# Nanobody substitutions against a putative acetyltransferase

The target was a putative acetyltransferase from Boseongicola, possibly a single domain of it.

Target sequence: MNDVSIRAAESKDADAIRAVINAAYAVWSVTLPDLPNVASGVAEDIAAGRVWIATEREVTIGCLIGSVVLGRWHLANIAVAPDHGRRGVGQALMAFAVAQATMSGVDEMALATHRKMRGVIAFYKRLGWEVSGEDGNKVMMRRGIER

Starting nanobody, numbered sequentially along the chain: EVQLVESGGGLVQAGDSLRLSCTASGRISDTYLVAWFRQAPGKEREFVSVIRWSDGRTDYADSVRGRFSISADSAKNTVYLQMNSLKPEDTAVYYCAVFDEDDLSDNFGGSGYTHWGQGTQVTVSS

Backbone model:
């Protein structure tokens, strides 16, 4: 049964989105103590149309935050509820982000992640992302958009 | 692959203490984080505490900091959650989980490994 759907977030979703983001990142506090407040600004992002959610039977189980920034589609956040991490939700959200970037007309996507998230960086490389630069603990990555 | 069994839940009164156990039936890798989460009826599953298996470093959700303590006994392949000064809002099913920090798909869009126990109920009456 494949009941996951993706839709634009609405203001009523803000608390669920914060909960998913906080839960997804919380286990990392012992390894990545310098992570920024990853759930800040959710209400503003929803209002600006930059947020999508994955739902299963009306329950928010993942989210995607992104928009065009400086001529690239910037993936600001992608998070999956910890109890749904092996069901393809994150892959579905990434595919949705690529589709959004394609429709936006830019030629490239961008993201930044933490250099110690080696498995995440390796995962993005398998999906066609390449490291484009580093700034302290921040690793910048880019992905071309095929047309 | 590790299998996890929680125990030690029950019905207690506000102010009481309770100790939960999470016993692993397989090898816990040095790259593993062991965490407690909880889920109250009608709410999202939320983080409670985490311990890094390799060196025992810990962290806590703000709502439990100072009241709960996580620890590990490597000889018994067991992680404990000591819960003191319990409040009715601590009522939930408590789950232990293992995350491999070298396989990070749970949080960032990849396929991941998360292994969860079956959960143990904690009920705190006022």
């Amino acid at each position: 049964m494949n009941d996951v759907s993706i839709r634009a977030a609405e203001s009523k979703d803000a608390d669920a989105i914060r909960a998913v983001i906080n839960a997804a990142y919380a286990v990392w506090s012992v390894t990545l103590p310098d992570l920024p407040n990853v759930a800040s600004g959710v209400a503003e992002d929803i209002a600006a149309g930059r947020v999508w959610i994955a739902t299963e039977r009306e329950v928010t189980i993942g989210c995607l935050i992104g928009s065009v920034v400086l001529g690239r589609w910037h993936l600001a956040n992608i998070a999956v509820a910890p109890d749904h991490g092996r069901r393809g939700v994150g892959q579905a959200l990434m595919a949705f982000a690529v589709a959004q970037a394609t429709m936006s007309g830019v030629d490239e996507m961008a993201l930044a992640t933490h250099r110690k998230m080696r498995g995440v960086i390796a995962f993005y490389k398998r999906l066609g992302w390449e490291v484009s630069g580093e700034d302290g603990n921040k690793v910048m990555m880019r992905r071309g958009i095929e047309r | 692959e590790v299998q996890l069994v929680e125990s030690g839940g029950g019905l207690v009164q506000a102010g009481d203490s309770l100790r939960l156990s999470c016993t692993a039936s397989g090898r816990i890798s040095d790259t593993y984080l062991v965490a407690w989460f909880r889920q109250a009826p009608g709410k999202e599953r939320e983080f409670v505490s985490v311990i890094r298996w390799s060196d025992g470093r810990t962290d806590y959700a703000d709502s439990v900091r100072g009241r709960f303590s996580i620890s590990a006994d490597s000889a018994k392949n067991t992680v404990y959650l000591q819960m003191n000064s319990l409040k009715p809002e601590d009522t939930a099913v408590y789950y232990c989980a293992v995350f491999d920090e070298d396989d990070l798909s749970d949080n960032f869009g990849g396929s991941g490994y998360t292994h969860w126990g079956q959960g143990t109920q904690v009920t705190v009456s006022s």

All structures and effects described here were predicted computationally, and none was confirmed by experiment.

## V to K at position 50

This CDR2 substitution was predicted to weaken binding greatly. Binder V50 had rested against target V27 and V30, while the lysine variant could not be placed reliably. Burying a long, charged side chain against two valines was probably too costly. The starting design remained the template.

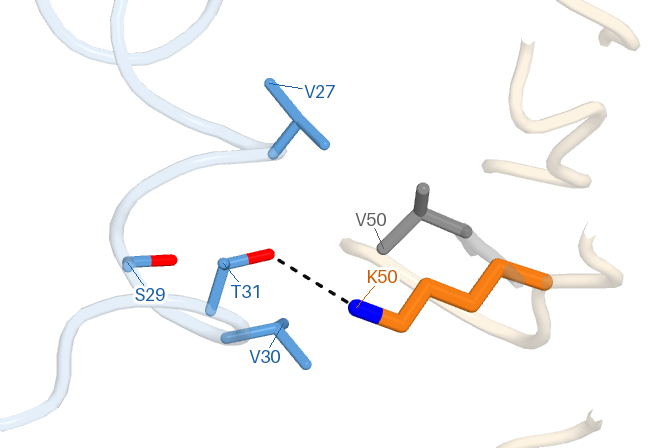
V to K at position 50, with the old side chain in gray, the new one in orange and target V27, S29, V30 and T31 in blue. In every panel, a dashed line is a polar contact in that particular model; the discussion ignores those that don't recur across predictions.

## L to M at position 104, F to M at 108, G to N at 109

Together, these CDR3 substitutions improved predicted binding, and the variant became the template. Binder L104 had touched only target W28, whereas M104 also reached T31, L32 and M117. Binder M108 kept target Y25 and M117 and traded V120 for W28. Position 109 only grazed the target before and after.

Flexible methionines may have fitted this largely hydrophobic surface well enough to offset losses elsewhere, including the salt bridge from binder D102 to target R118. No single substitution could be credited from this variant alone.

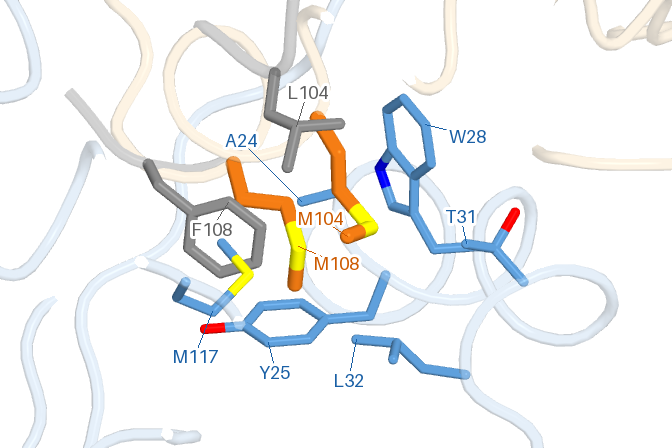
L to M at position 104 and F to M at 108 near target Y25, W28, T31, L32 and M117, with the old binder laid onto the new pose.

## S to A at position 105, N to F at 107

The pair scored far below the template. Binder A105 still lay against target G119 and V120 but lost serine's hydrogen bond to the G119 backbone. Binder F107 contacted target W28, just as asparagine had. Either the missing bond or a bulky ring that found no additional partner could have contributed.

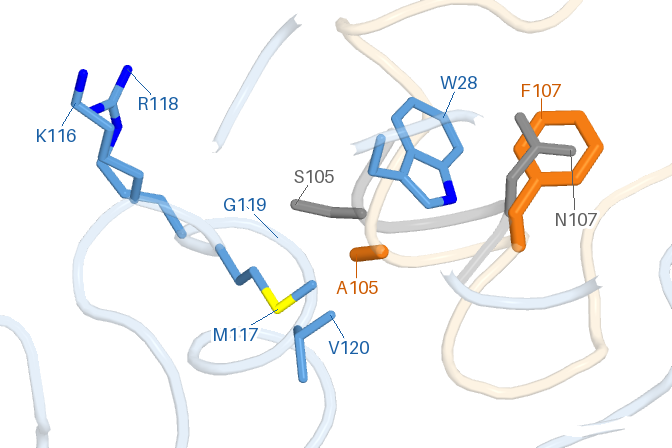
S to A at position 105 and N to F at 107, with target W28, G119 and V120.

## L to V at position 33, R to L at 57, N to Y at 109

The predicted effect was strongly negative. Binder L33 had contacted target V27, W28 and V30, binder R57 had leaned on V30, and binder N109 had made only glancing contact. The variant yielded no dependable model of the complex, so the damage could not be traced to one substitution.

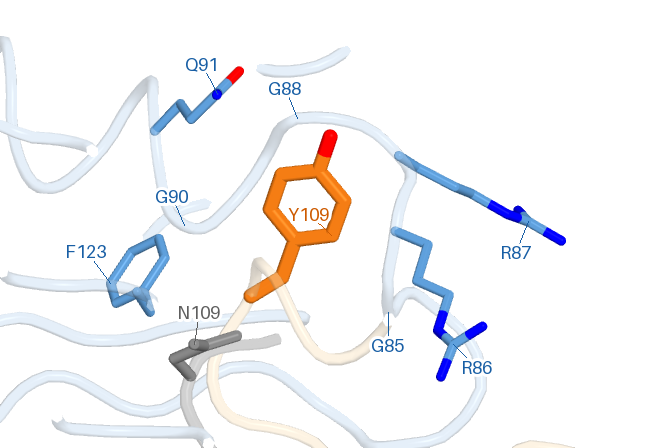
N to Y at position 109, with target R86, G90, Q91 and F123.

## S to G at position 105, S to E at 111

This combination was expected to help, and both substitutions were carried forward. Binder S111 had only brushed target R86, while E111 lay against Q91 and F123 and hydrogen-bonded to the Q91 backbone. Binder G105 gave up serine's bond to target G119 and most of its packing. Glutamate's longer reach plausibly compensated, though glycine may also have let the loop settle differently.

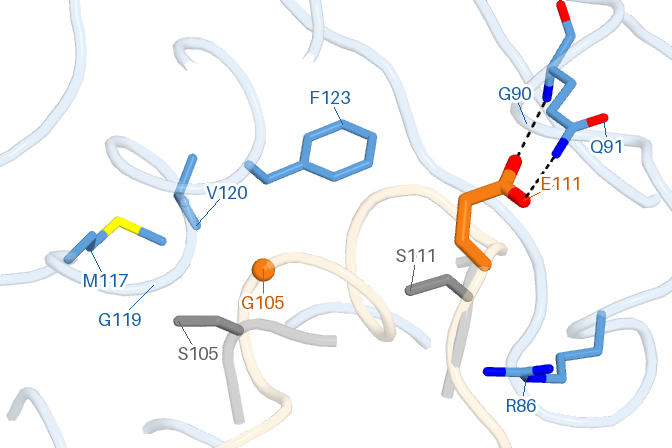
S to G at position 105 and S to E at 111, with target R86, Q91, G119, V120 and F123.

## G to L at position 105

Predicted binding was sharply reduced. Glycine had skimmed target G119 and V120, whereas leucine pressed against M117, R118, G119 and V120. Binder E44 gained contacts too. The added contacts did not explain the loss, but a bulky side chain here may have strained the loop or shifted the nanobody.

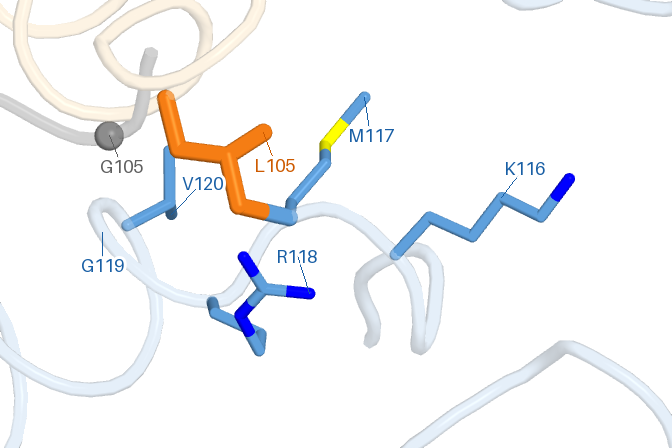
G to L at position 105, beside target K116 through V120.

## G to I at position 110

Isoleucine was expected to hurt considerably. Binder G110 had formed a backbone-to-backbone hydrogen bond with target R86. I110 bonded to target G90 instead and met I78, V120, F123 and Y124, while binder M104, N107 and N109 each lost packing. A beta-branched residue allows fewer backbone shapes than glycine and probably forced a less favorable loop arrangement.

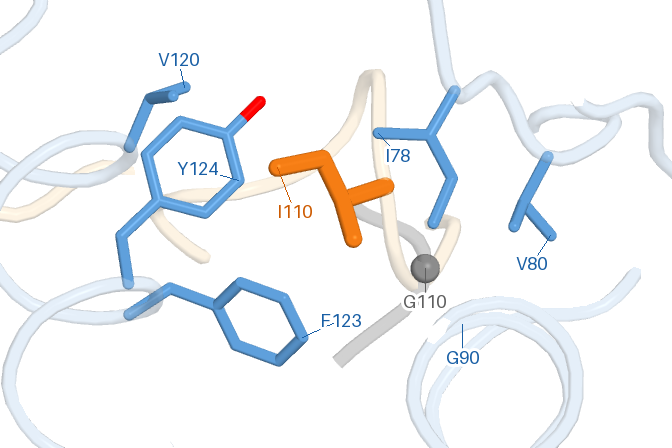
G to I at position 110, with target I78, G90, V120, F123 and Y124.

## Y to N at position 113

This variant scored above the template and replaced it. Both tyrosine and asparagine contacted target R86, so the local contacts offered little explanation. Elsewhere, binder E44 gained target V59 and binder D106 gained target F123, suggesting that removing the large ring let the nanobody seat better.

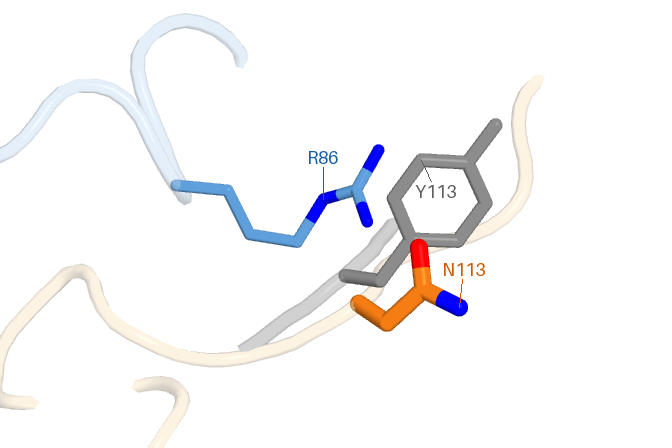
Y to N at position 113, beside target R86.

## R to F at position 52, D to W at 59, T to I at 114

These substitutions were predicted to weaken binding severely. Binder R52 had hydrogen-bonded to the backbone of target V30, and binder D59 to target S29, while binder T114 had hardly reached target P82. The variant's placement was uncertain. Replacing two polar partners with large aromatics was a likely cause, although neither change was tested alone.

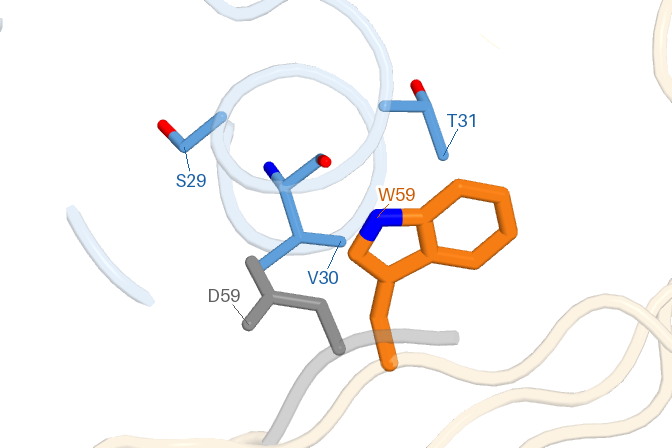
D to W at position 59, with target S29, V30 and T31.

## G to F at position 110

Phenylalanine had a negative predicted effect. Its ring contacted target G119 and F123, but glycine's backbone bond to target R86 disappeared, as did the salt bridge between binder D106 and target R126. As with isoleucine, new hydrophobic contacts apparently could not replace the loop geometry that glycine allowed.

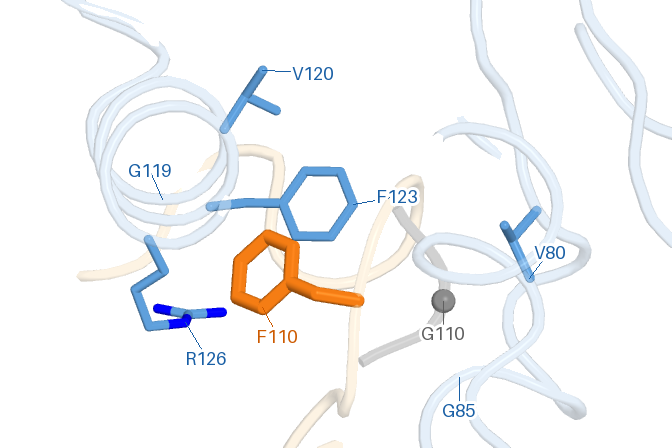
G to F at position 110, with target G119, F123 and R126.

## E to N at position 111

The asparagine variant scored far below the template. Binder E111 had rested on target Q91 and bonded to its backbone, whereas N111 touched only target F123. The shorter, neutral side chain seemed unable to hold Q91, supporting a role for glutamate in the earlier gain.

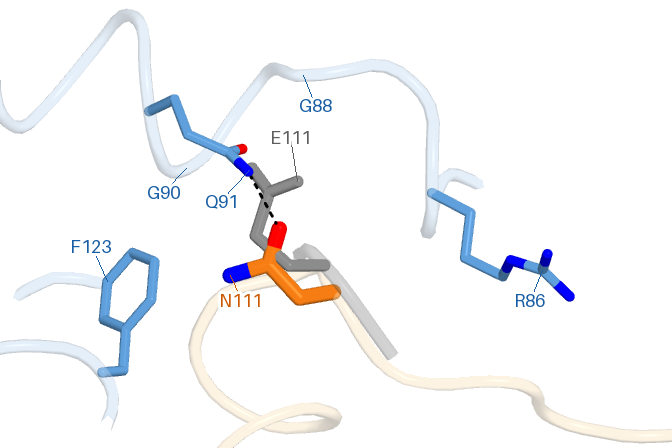
E to N at position 111, with target Q91 and F123.

## D to G at position 102, D to S at 106, N to Y at 109

Predicted binding was reduced. Binder position 102 had no lasting target contact in either form, and S106 lost aspartate's salt bridge to target R126. Binder N109, which in this template touched target F123 and hydrogen-bonded to Y124, gave way to a tyrosine spanning target I78, G90, Q91, M94, F123 and L127, with hydrogen bonds to G90.

Binder E111 also lost its bond to target Q91. The broader packing may not have repaid the polar interactions given up.

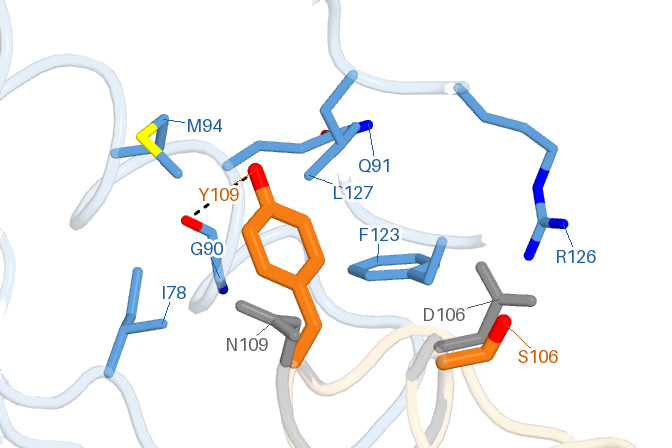
N to Y at position 109 and D to S at 106, with target I78, G90, Q91, M94, F123, R126 and L127.

## M to F at position 108

Restoring the original phenylalanine was expected to hurt. It kept methionine's contacts with target Y25, W28 and M117, adding A24 and a backbone bond to V80. However, neighboring binder N109 lost its bond to target Y124. Methionine may fill this site with less disturbance to the loop than a rigid ring causes.

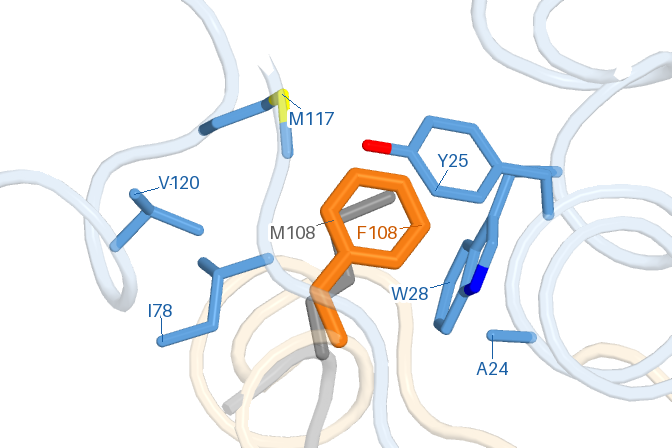
M to F at position 108, with target A24, Y25, W28 and M117.

## L to I at position 33

This CDR1 substitution was predicted to weaken binding. Leucine had touched target W28 and V30, while isoleucine touched V27 and W28. Binder R52 also lost its hydrogen bond to the target V30 backbone. Because the two side chains are equal in size, the position of the branch probably mattered.

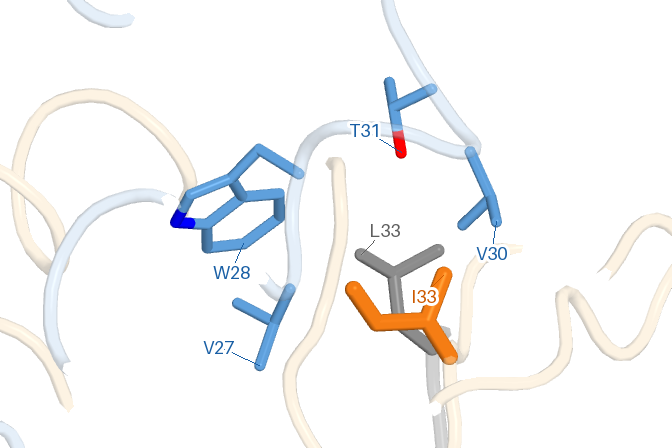
L to I at position 33, with target V27, W28, V30 and T31.

## M to L at position 104, G to S at 105, N to G at 109

These three reversions together scored below the template. Binder L104 kept target W28 but lost T31 and V120, and binder G109 lacked the bond to target Y124. Binder S105 regained packing against target G119 and V120. The losses at 104 and 109 were plausible causes, but their shares could not be separated.

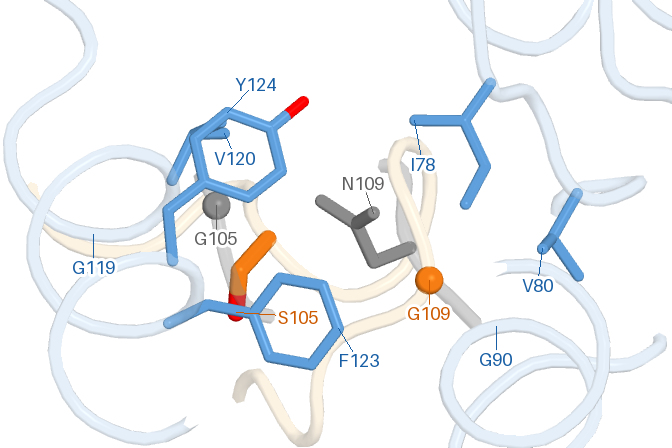
N to G at position 109 and G to S at 105, with target G119, V120, F123 and Y124.

## D to T at position 102, G to K at 105

The predicted effect of this pair was strongly negative. Binder position 102 again made no stable contact. Binder K105 pressed against target M117 and V120, where glycine had sat lightly near G119, V120 and F123. Given the earlier leucine result, bulk at 105 was the likelier problem.

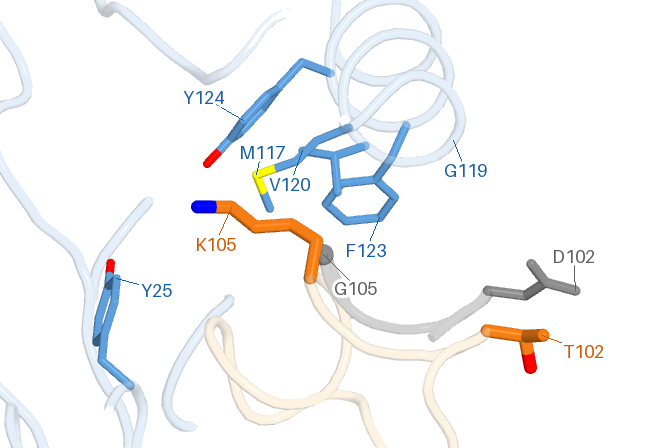
G to K at position 105 and D to T at 102, with target M117, G119, V120 and F123.

## The final design and what the predictions favor

The best design scored far above the starting nanobody. It carried L to M at position 104, S to G at 105, F to M at 108, G to N at 109, S to E at 111 and Y to N at 113, all in CDR3.

Final sequence: EVQLVESGGGLVQAGDSLRLSCTASGRISDTYLVAWFRQAPGKEREFVSVIRWSDGRTDYADSVRGRFSISADSAKNTVYLQMNSLKPEDTAVYYCAVFDEDDMGDNMNGEGNTHWGQGTQVTVSS

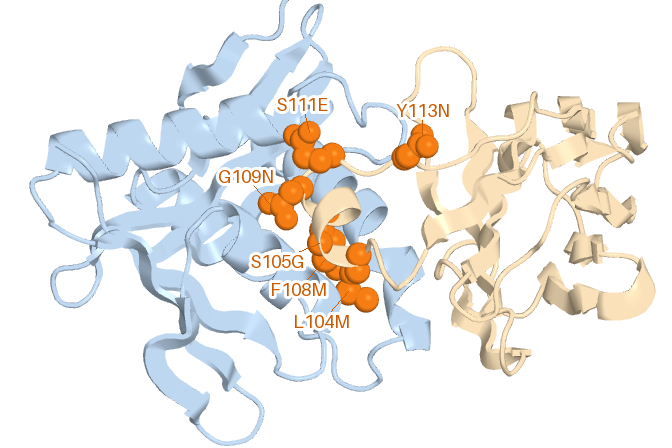
The final complex, with the target in pale blue, the binder in pale orange and side chains that differ from the start as orange spheres.

The predictions favor hydrophobic cover for the target helix around Y25, V27, W28 and V30, supplied by binder L33, F37, F47, V50 and F99 and the flexible methionines at 104 and 108. Polar partners border this patch: binder R52, D59 and E101 bond to target V30, S29 and T31, respectively. Framework R45 and W116 hold target D83.

In CDR3, they favor an acidic residue at 106 facing target R126, asparagine at 109 for target Y124, and glutamate at 111 to reach the target Q91 backbone. They also prefer glycine at 105 and 110, and asparagine over tyrosine at 113.

They disfavor lysine at 50, isoleucine at 33, phenylalanine at 108, bulky residues at 105 or 110 and, less certainly, aromatics in place of the polar CDR2 residues. Larger side chains often added contacts yet reduced predicted binding, so preserving the loop's fit and polar interactions appears to matter more than extra packing.